Substitutions in a minibinder against a Streptomyces Tat pathway signal sequence domain protein

The target, a Tat pathway signal sequence domain protein from Streptomyces, or possibly one domain of it: MSGVGPLEPGEGTRAWGTPDPDDPPRTGGLAHTPLARLYWRHRRAALTALTFALLLAGGGYLFATRQDAPQPRPQPPAPPYPSLVTDVSYLDAVAAPGDAGTRTFSFAVLVSVQSGPPVTVTGITQPYAGLSLTSEPRTPFRTRAGSAHKVVITMHVKECGKVPGNAGLPFLDVTLRNKRAIQVHSFILGPRYAQSLSQALQVACGNGSL

The starting minibinder, 68 residues long: GVSFEFIEVPQKEIFEKMAKQVIEFYKDDPELLVKYFKENIKRPAEFHGYKYEIRKEGNKYIVTVKPQ

Computed backbone of the complex, before any changes:
Amino acid sequence: MSGVGPLEPGEGTRAWGTPDPDDPPRTGGLAHTPLARLYWRHRRAALTALTFALLLAGGGYLFATRQDAPQPRPQPPAPPYPSLVTDVSYLDAVAAPGDAGTRTFSFAVLVSVQSGPPVTVTGITQPYAGLSLTSEPRTPFRTRAGSAHKVVITMHVKECGKVPGNAGLPFLDVTLRNKRAIQVHSFILGPRYAQSLSQALQVACGNGSL
Amino acid sequence: GVSFEFIEVPQKEIFEKMAKQVIEFYKDDPELLVKYFKENIKRPAEFHGYKYEIRKEGNKYIVTVKPQ
């Protein structure tokens, strides 16, 4: 029973949805014309009605006193974790810097923040030791909620033997900070990225040397 | 296909987001889906010092991540 994750209170099915029973039960007007004999027989009905009324009054009192008890001031909601509200998505390959040669390739990603406080990207890395990575803008950079940055990532192949020849690299590791936390999240950039990377590695390292 | 269930995971929604990303791109390749999902749990858990366990039950993977 993990309580982590988006268990929405009310499970979406119970917004304000309890119908208000506006007409609480009354002791009915079941008082008969009193006959001495019927008085004794209706005592159990009266006790049942009294008990029900006391339960309603007691429940109402407890409900009202719970609502009137000293309550802590409303706390502002905790801000979202930065990796939850930040997206990094692949845009397309772009031209590398002009004299970069065949061992350098560049691509653009979109870094966006959906909600919450501003998010600072403090680092961008990738898993292969044979590649080095820089970004423009350089880390650190900051993105406000509702905004996005186009980030150009340039990779350089340092050692072809330390990059897999079939480099299905699905992700970048991005370090994100906001006022709540510092987190690393692996953003999977998808098959267009993987194809572009594999083509760039084939160009940089030759077809059979990877 | 392959599915993932998270149990006792702090910040469960973040790990669920990672699972959705892997499924979105690799749903047609179960071996890559599982490979990349495991790597995407392992890296953030190790960065934060979380203890983790991934257990397979049929086509379902049960993921437990606990803070230290």
């Amino acid at each position: 029973m993990s309580g982590v994750g988006p268990l929405e209170p009310g499970e979406g099915t119970r917004a304000w949805g309890t119908p208000d029973p506006d007409d609480p039960p009354r002791t009915g007007g079941l008082a008969h014309t009193p006959l001495a004999r019927l008085y004794w027989r209706h005592r159990r009905a009266a006790l049942t009605a009294l008990t029900f009324a006391l339960l309603l009054a007691g429940g109402g009192y407890l409900f009202a006193t719970r609502q009137d008890a000293p309550q802590p001031r409303p706390q502002p909601p905790a801000p979202p974790y930065p990796s939850l509200v930040t997206d990094v998505s692949y845009l397309d390959a772009v031209a590398a810097p002009g004299d970069a040669g065949t061992r350098t390739f560049s691509f653009a990603v979109l870094v966006s923040v959906q909600s919450g406080p501003p998010v600072t990207v403090t680092g961008i890395t990738q898993p292969y030791a044979g590649l080095s990575l820089t970004s423009e803008p350089r880390t650190p950079f900051r993105t406000r909620a509702g905004s996005a940055h186009k980030v150009v990532i340039t990779m350089h192949v340092k050692e072809c033997g330390k990059v897999p020849g079939n480099a299905g690299l699905p992700f970048l590791d991005v370090t994100l900070r906001n006022k709540r936390a510092i987190q690393v999240h692996s953003f999977i950039l998808g098959p267009r990225y993987a194809q572009s990377l594999s083509q760039a590695l084939q160009v940089a390292c030759g077809n059979g040397s990877l | 296909g392959v599915s993932f269930e998270f149990i006792e995971v702090p910040q469960k929604e973040i790990f669920e987001k990672m699972a959705k990303q892997v499924i979105e791109f690799y749903k047609d390749d179960p071996e890559l889906l599982v490979k990349y999902f495991k790597e995407n749990i392992k890296r953030p858990a190790e960065f934060h010092g979380y203890k983790y366990e991934i257990r397979k039950e049929g086509n379902k993977y049960i993921v437990t991540v606990k803070p230290q």

The binder set two helices against a site made of strands, loops and short helical stretches. Its first helix ran from target Y81, L84 and D87, past H185, to a largely nonpolar patch spanning I188 to P191. Its second helix lay against the target loop around P170 and the strand residues F171, D173, Q183 and V184. Every structure and outcome here was computed, and none was measured. Each mutant was made from, and compared with, the working design, meaning the best one up to that point.

The first mutant was I7M/E13R/E16S. Binder E13 lay against target L84, while I7 and E16 had no lasting contacts. It ranked lower than the start and could not be placed reliably on the target. Removing negative charge from the first helix may have mattered, but that cannot be separated from the change in the binder's strand.

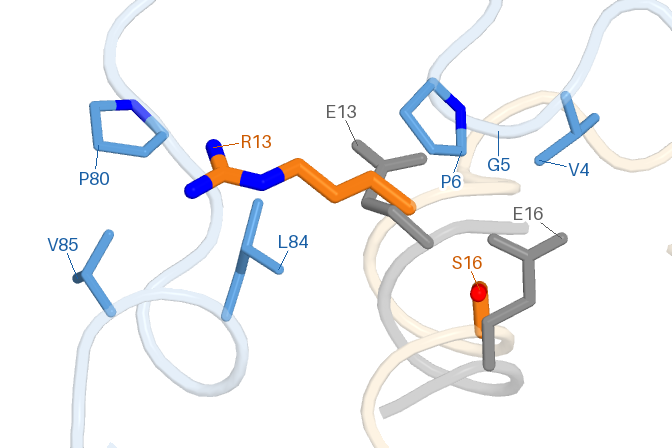
E13R and E16S are overlaid on the earlier pose near target P80, L84 and V85, with old side chains gray, new ones orange and target residues blue. Throughout, dashed lines are the polar contacts of just the one model drawn; the description keeps to bonds found in a majority of the models.

E8M/F47Y changed a loop glutamate with no regular partner and a phenylalanine that rested on target Q183 and V184. Computed binding went down, and the binding mode became uncertain. A hydroxyl could be awkward to bury beside valine, although E8M may share the blame.

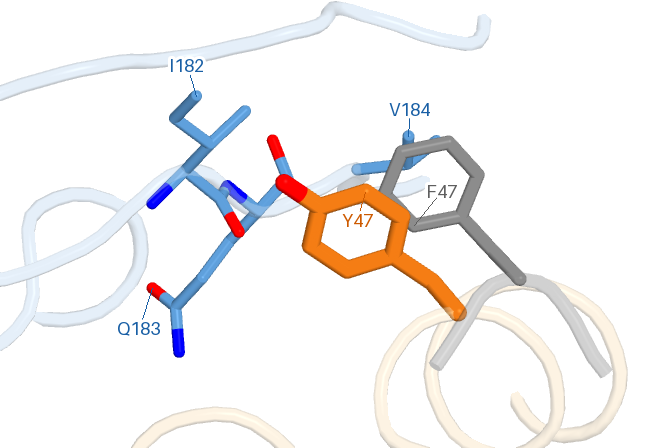
F47Y is superposed on the earlier pose beside target I182, Q183 and V184.

In E8R/M18K, the same loop position changed along with M18, which leaned on target H185. The pair was predicted to diminish binding. No dependable complex emerged, so the cost of partly burying a lysine's charge is only one possible explanation.

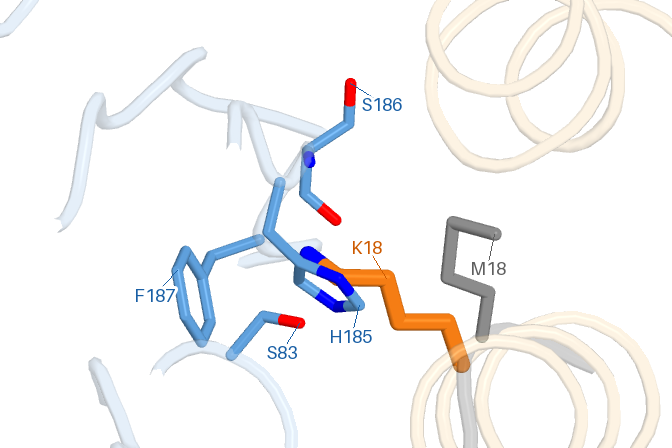
M18K is shown in the earlier pose with target S83, H185, S186 and F187.

I14L altered a side chain nestled against target Y81 and L84. This mutant ranked lower, with no well-defined placement. Leucine matches isoleucine in size and is similarly hydrophobic, which suggests that the position of the branch mattered here.

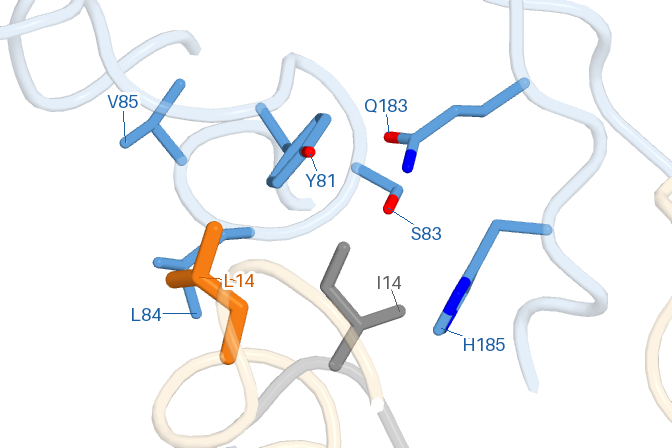
I14L is laid onto the earlier pose among target Y81, S83, L84 and H185.

Next came E8L/Q11D/H48N. Unlike E8, both Q11 and H48 engaged the target, the former hydrogen-bonding to Y81 and the latter touching Q183. Computed binding fell, and the binder's position was left in doubt. The shorter aspartate and asparagine may have failed to reach those partners.

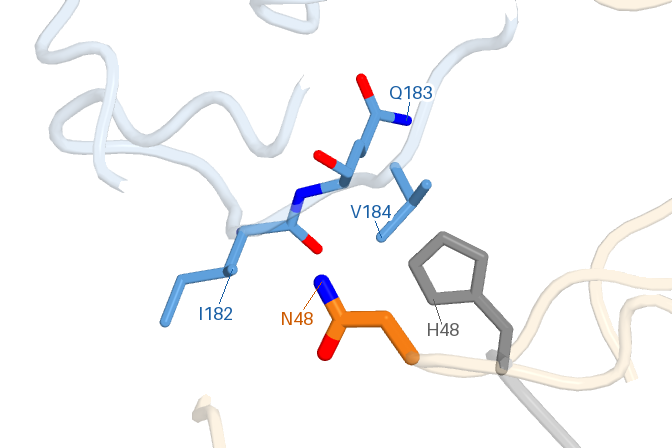
H48N appears on the earlier pose next to target I182, Q183 and V184.

K12G removed a first-helix side chain that had no consistent contact with the target. It was predicted to diminish binding and gave no trustworthy complex. Lost contacts do not explain this, but glycine's flexibility may have loosened the helix just ahead of binder E13, I14 and K17.

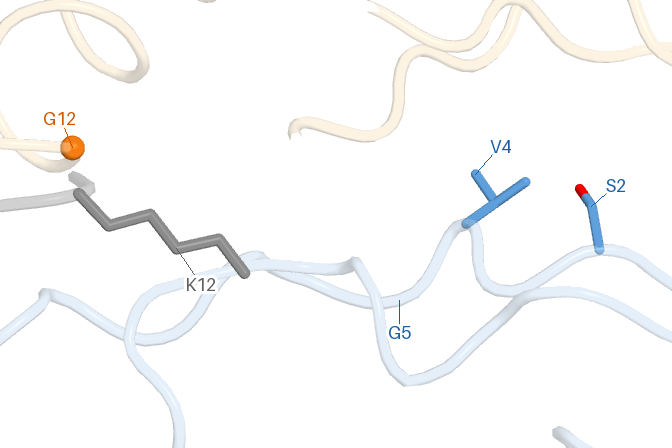
K12G is shown with target S2, V4 and G5.

P10L replaced a proline in the loop before that helix, also without a steady partner. The mutant ranked below the working design, and its docking was unresolved. Proline restricts the backbone, so it may have helped shape the approach to the helix.

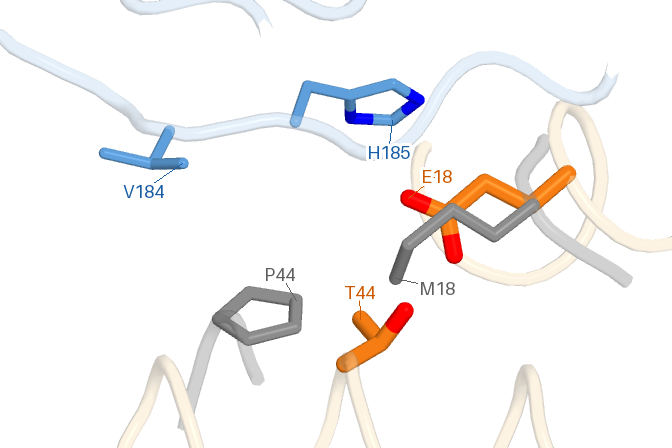
P10L is overlaid on the earlier pose near target V4.

M18E/P44T changed the methionine on target H185 and a second-helix proline that grazed target V184. Computed binding was essentially unchanged, and the pair was not kept. E18 still lay against H185, T44 had no regular partner, and the binder lost both the Q11 hydrogen bond to target Y81 and the H48 contact with target Q183. Position 18 seemed able to accept a polar residue, though opposing effects could have cancelled.

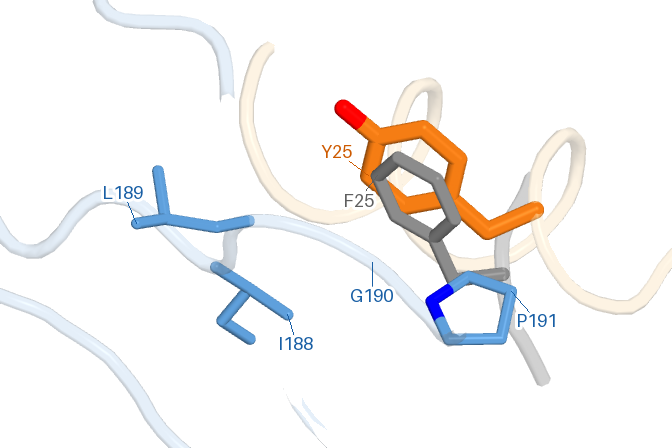
M18E and P44T are drawn with target V184 and H185.

E13K/F25Y involved both ends of the first helix, where E13 met target L84 and F25 covered target I188 through P191. Computed binding went down, with no reliable pose to inspect. As in the first mutant, a positive charge at position 13 accompanied a loss, but in neither case was it tested alone.

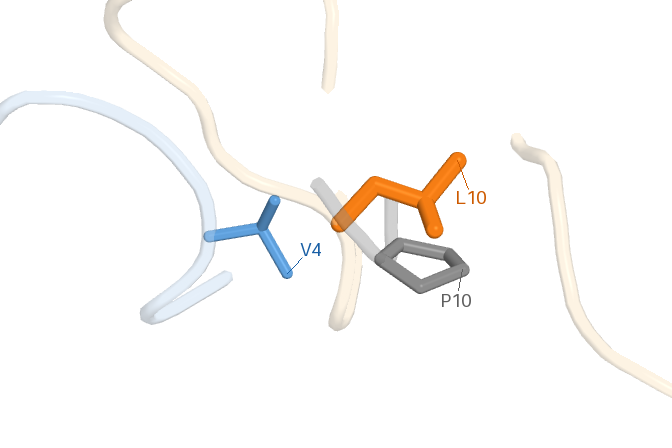
F25Y is shown against target I188, L189, G190 and P191.

K17I replaced a lysine that hydrogen-bonded to the backbone of target S83, L84 and T86 and formed a salt bridge with D87. The substitution was predicted to diminish binding, and the binder found no convincing placement. An ammonium group suits a cluster of backbone carbonyls beside a carboxylate, and isoleucine presumably left that cluster without a partner.

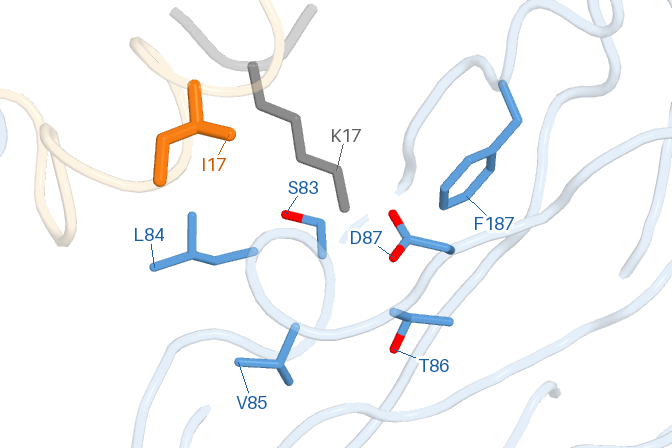
K17I is superposed on the earlier pose by target S83, L84, T86 and D87.

M18T/H48E exchanged the residues lying on target H185 and Q183, respectively. This mutant ranked far higher and became the working design. T18 hydrogen-bonded to H185, while E48 made no sustained contact. The binder shifted, so that its Q21 traded a hydrogen bond with target H185 for one to the I188 backbone, V22 reached target L169 and F25 reached target A194. Binder Y26 and R43 gave up their packing against target P170 and F171. A small hydroxyl-bearing residue plausibly suited the histidine better than methionine had, but neither substitution was isolated.

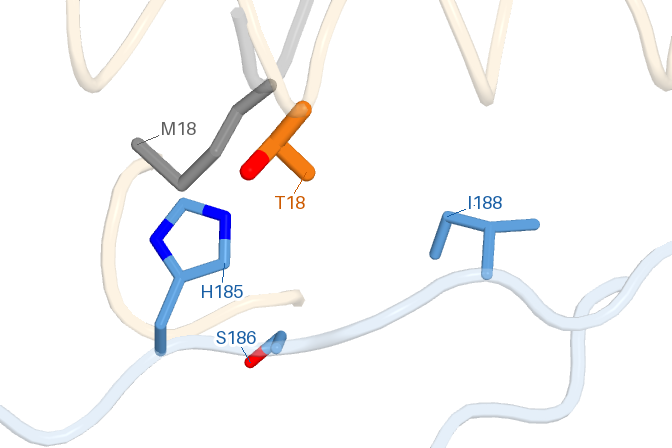
M18T is drawn with target H185, S186 and I188.

P44T was then made alone, in a design where the proline touched target F171 and S186. Computed binding went up, and the substitution was carried forward. The binder took a different pose in which T44 had no persistent contact, so the benefit was probably indirect. Threonine restores a backbone NH and may have let the second helix settle differently. Its earlier pairing with M18E had brought no gain, suggesting that the effect depended on the surrounding sequence.

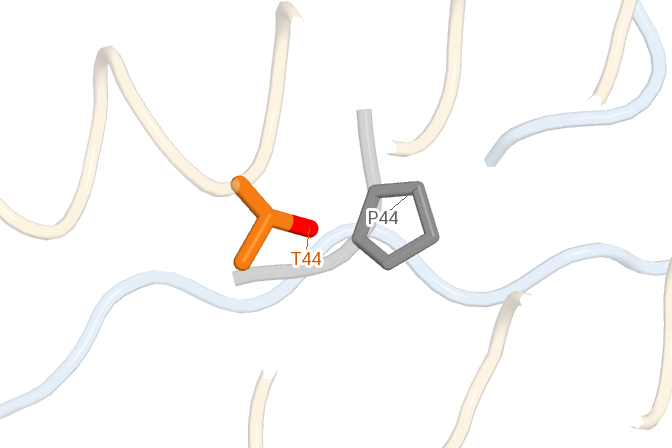
P44T is shown with the old binder laid onto the new pose and no target residue near enough to draw.

Y36W enlarged a ring that now sat on target L169, P170 and F171. Computed binding dropped steeply, and no credible complex was modelled. The indole may have been too bulky for the space against this loop.

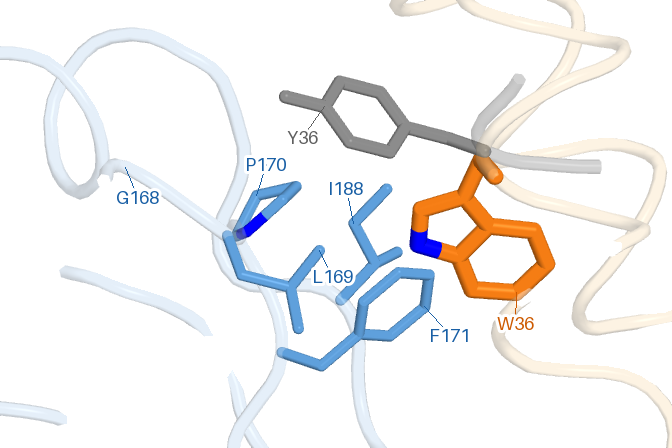
Y36W is placed on the earlier pose beside target L169, P170 and F171.

Y36H/F47L changed that tyrosine together with the phenylalanine lying on target D173 and V184. The mutant ranked far lower. In a shifted pose, H36 retained only target L169, and L47 touched V184 and S186. Binder K17 lost its packing against target S83 and L84, and T18 lost a hydrogen bond it had been making to the target S186 backbone. Poorer nonpolar cover of P170 and F171 is a plausible cause, as is the missing ring at binder position 47.

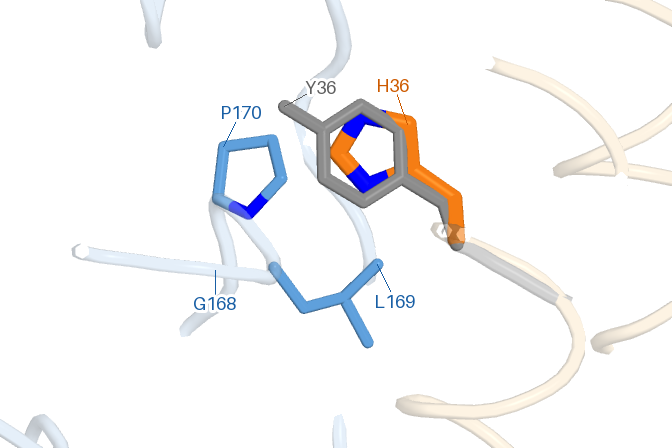
Y36H is seen near target G168, L169 and P170, with the old binder overlaid on the new pose.

In I14M/E48L, the isoleucine had rested on target L84, and the glutamate had only brushed target Q183 and V184. The pair was predicted to diminish binding greatly. The pose moved, with M14 still on L84 and L48 lacking a stable partner, so the contacts explain little. The loss would fit a preference for isoleucine's shape at 14, a polar residue at 48, or both.

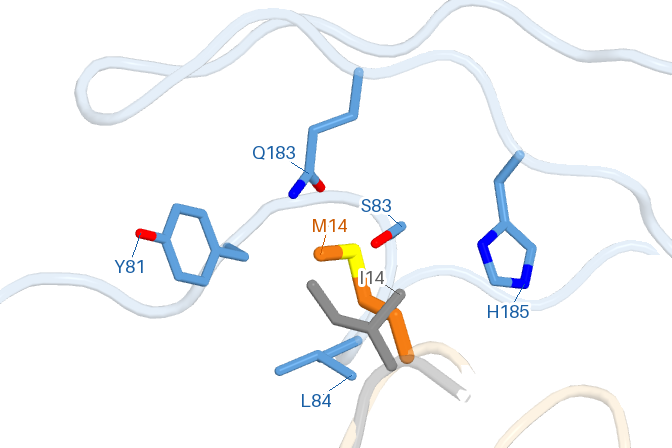
I14M is shown among target Y81, S83, L84 and H185.

Q11E/Y36L/N40Q changed a glutamine that skimmed target Y81, the tyrosine on target L169 to F171, and an asparagine against F171. Computed binding went down. With the binder displaced, E11 lay on Y81, L36 covered P170 and F171, and Q40 touched F171 and S186, hydrogen-bonding to the latter's backbone. Binder K17 gained a hydrogen bond to the target S83 backbone but lost packing on S83 and L84, and T18 lost its bond to target H185. Those losses may have outweighed the new contacts.

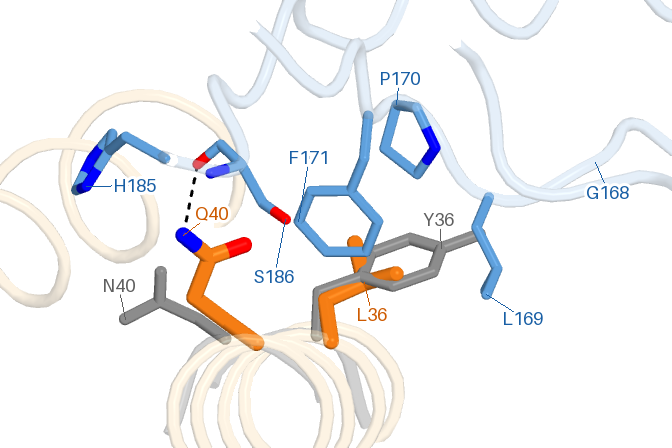
Y36L and N40Q are drawn with target P170, F171, H185 and S186.

V22L/F25Y/Y36I altered the valine on target F171 and I188, the phenylalanine over I188 to P191, and again the tyrosine on L169 to F171. It ranked higher and became the working design. L22 touched I188, Y25 kept the phenylalanine's partners, and I36 lay on P170 and F171. As the pose adjusted, binder Q11 gained a hydrogen bond to target Q183, I14 reached target S83, and K17 exchanged packing on S83 for a bond to its backbone. The T18 bond to the target S186 backbone and the Y26 contact with target I188 disappeared. The nonpolar surfaces may have fitted better overall, but no one substitution can be credited: F25Y had also appeared in a lower-ranked mutant, as had a leucine at 36 with the same partners as isoleucine.

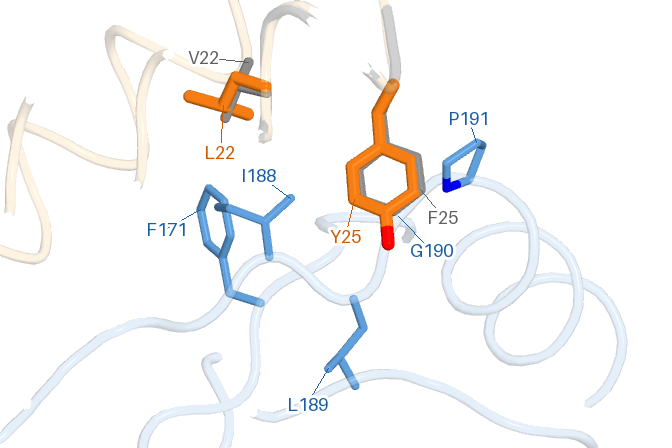
F25Y and V22L are shown with target F171 and I188 through P191.

That mutant was the best overall. It carried M18T/V22L/F25Y/Y36I/P44T/H48E, ranked far higher than the start and had a confidently predicted interface.

Its sequence: GVSFEFIEVPQKEIFEKTAKQLIEYYKDDPELLVKIFKENIKRTAEFEGYKYEIRKEGNKYIVTVKPQ

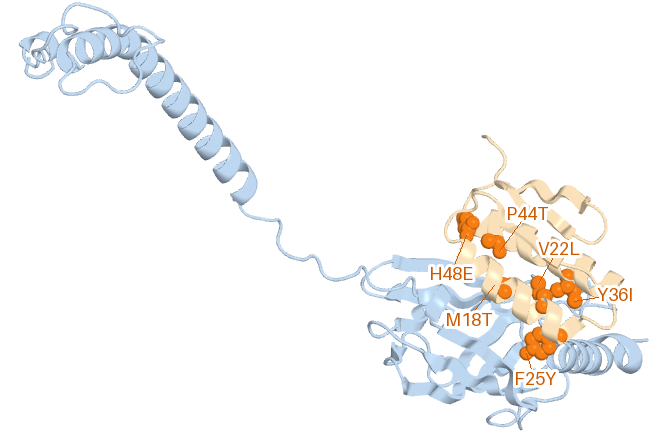
The whole final complex is shown with the target pale blue, the binder pale orange and the side chains that differ from the start as orange spheres.

Taken together, the predictions favored a binder with polar anchors set between nonpolar patches. On the first helix, that meant isoleucine at 14 against target S83 and L84, lysine at 17 for the target backbone and D87, and a small hydrogen-bonding residue, threonine, at 18 facing target H185. Beyond these, leucine at 22 and aromatic rings at 25 and 26 covered target I188 to P191 and P170. On the second helix, the favored design put a moderately sized hydrophobic residue at 36 on target P170 and F171, with binder E39, N40 and R43 also gathered around F171. R43 formed a salt bridge with target D173, and F47 rested on D173 and V184. Threonine was preferred to proline at 44 in the T18/E48 background, apparently for reasons other than direct contact.

The clearest things to avoid, each predicted to diminish binding on its own, were tryptophan at 36, isoleucine at 17, leucine at 14, glycine at 12 and leucine in place of the loop proline at 10. Positive charge at 13 or 18, methionine at 14, histidine at 36, replacement of F47 and leucine at 48 were disfavored only in combinations, so the case against each was less certain.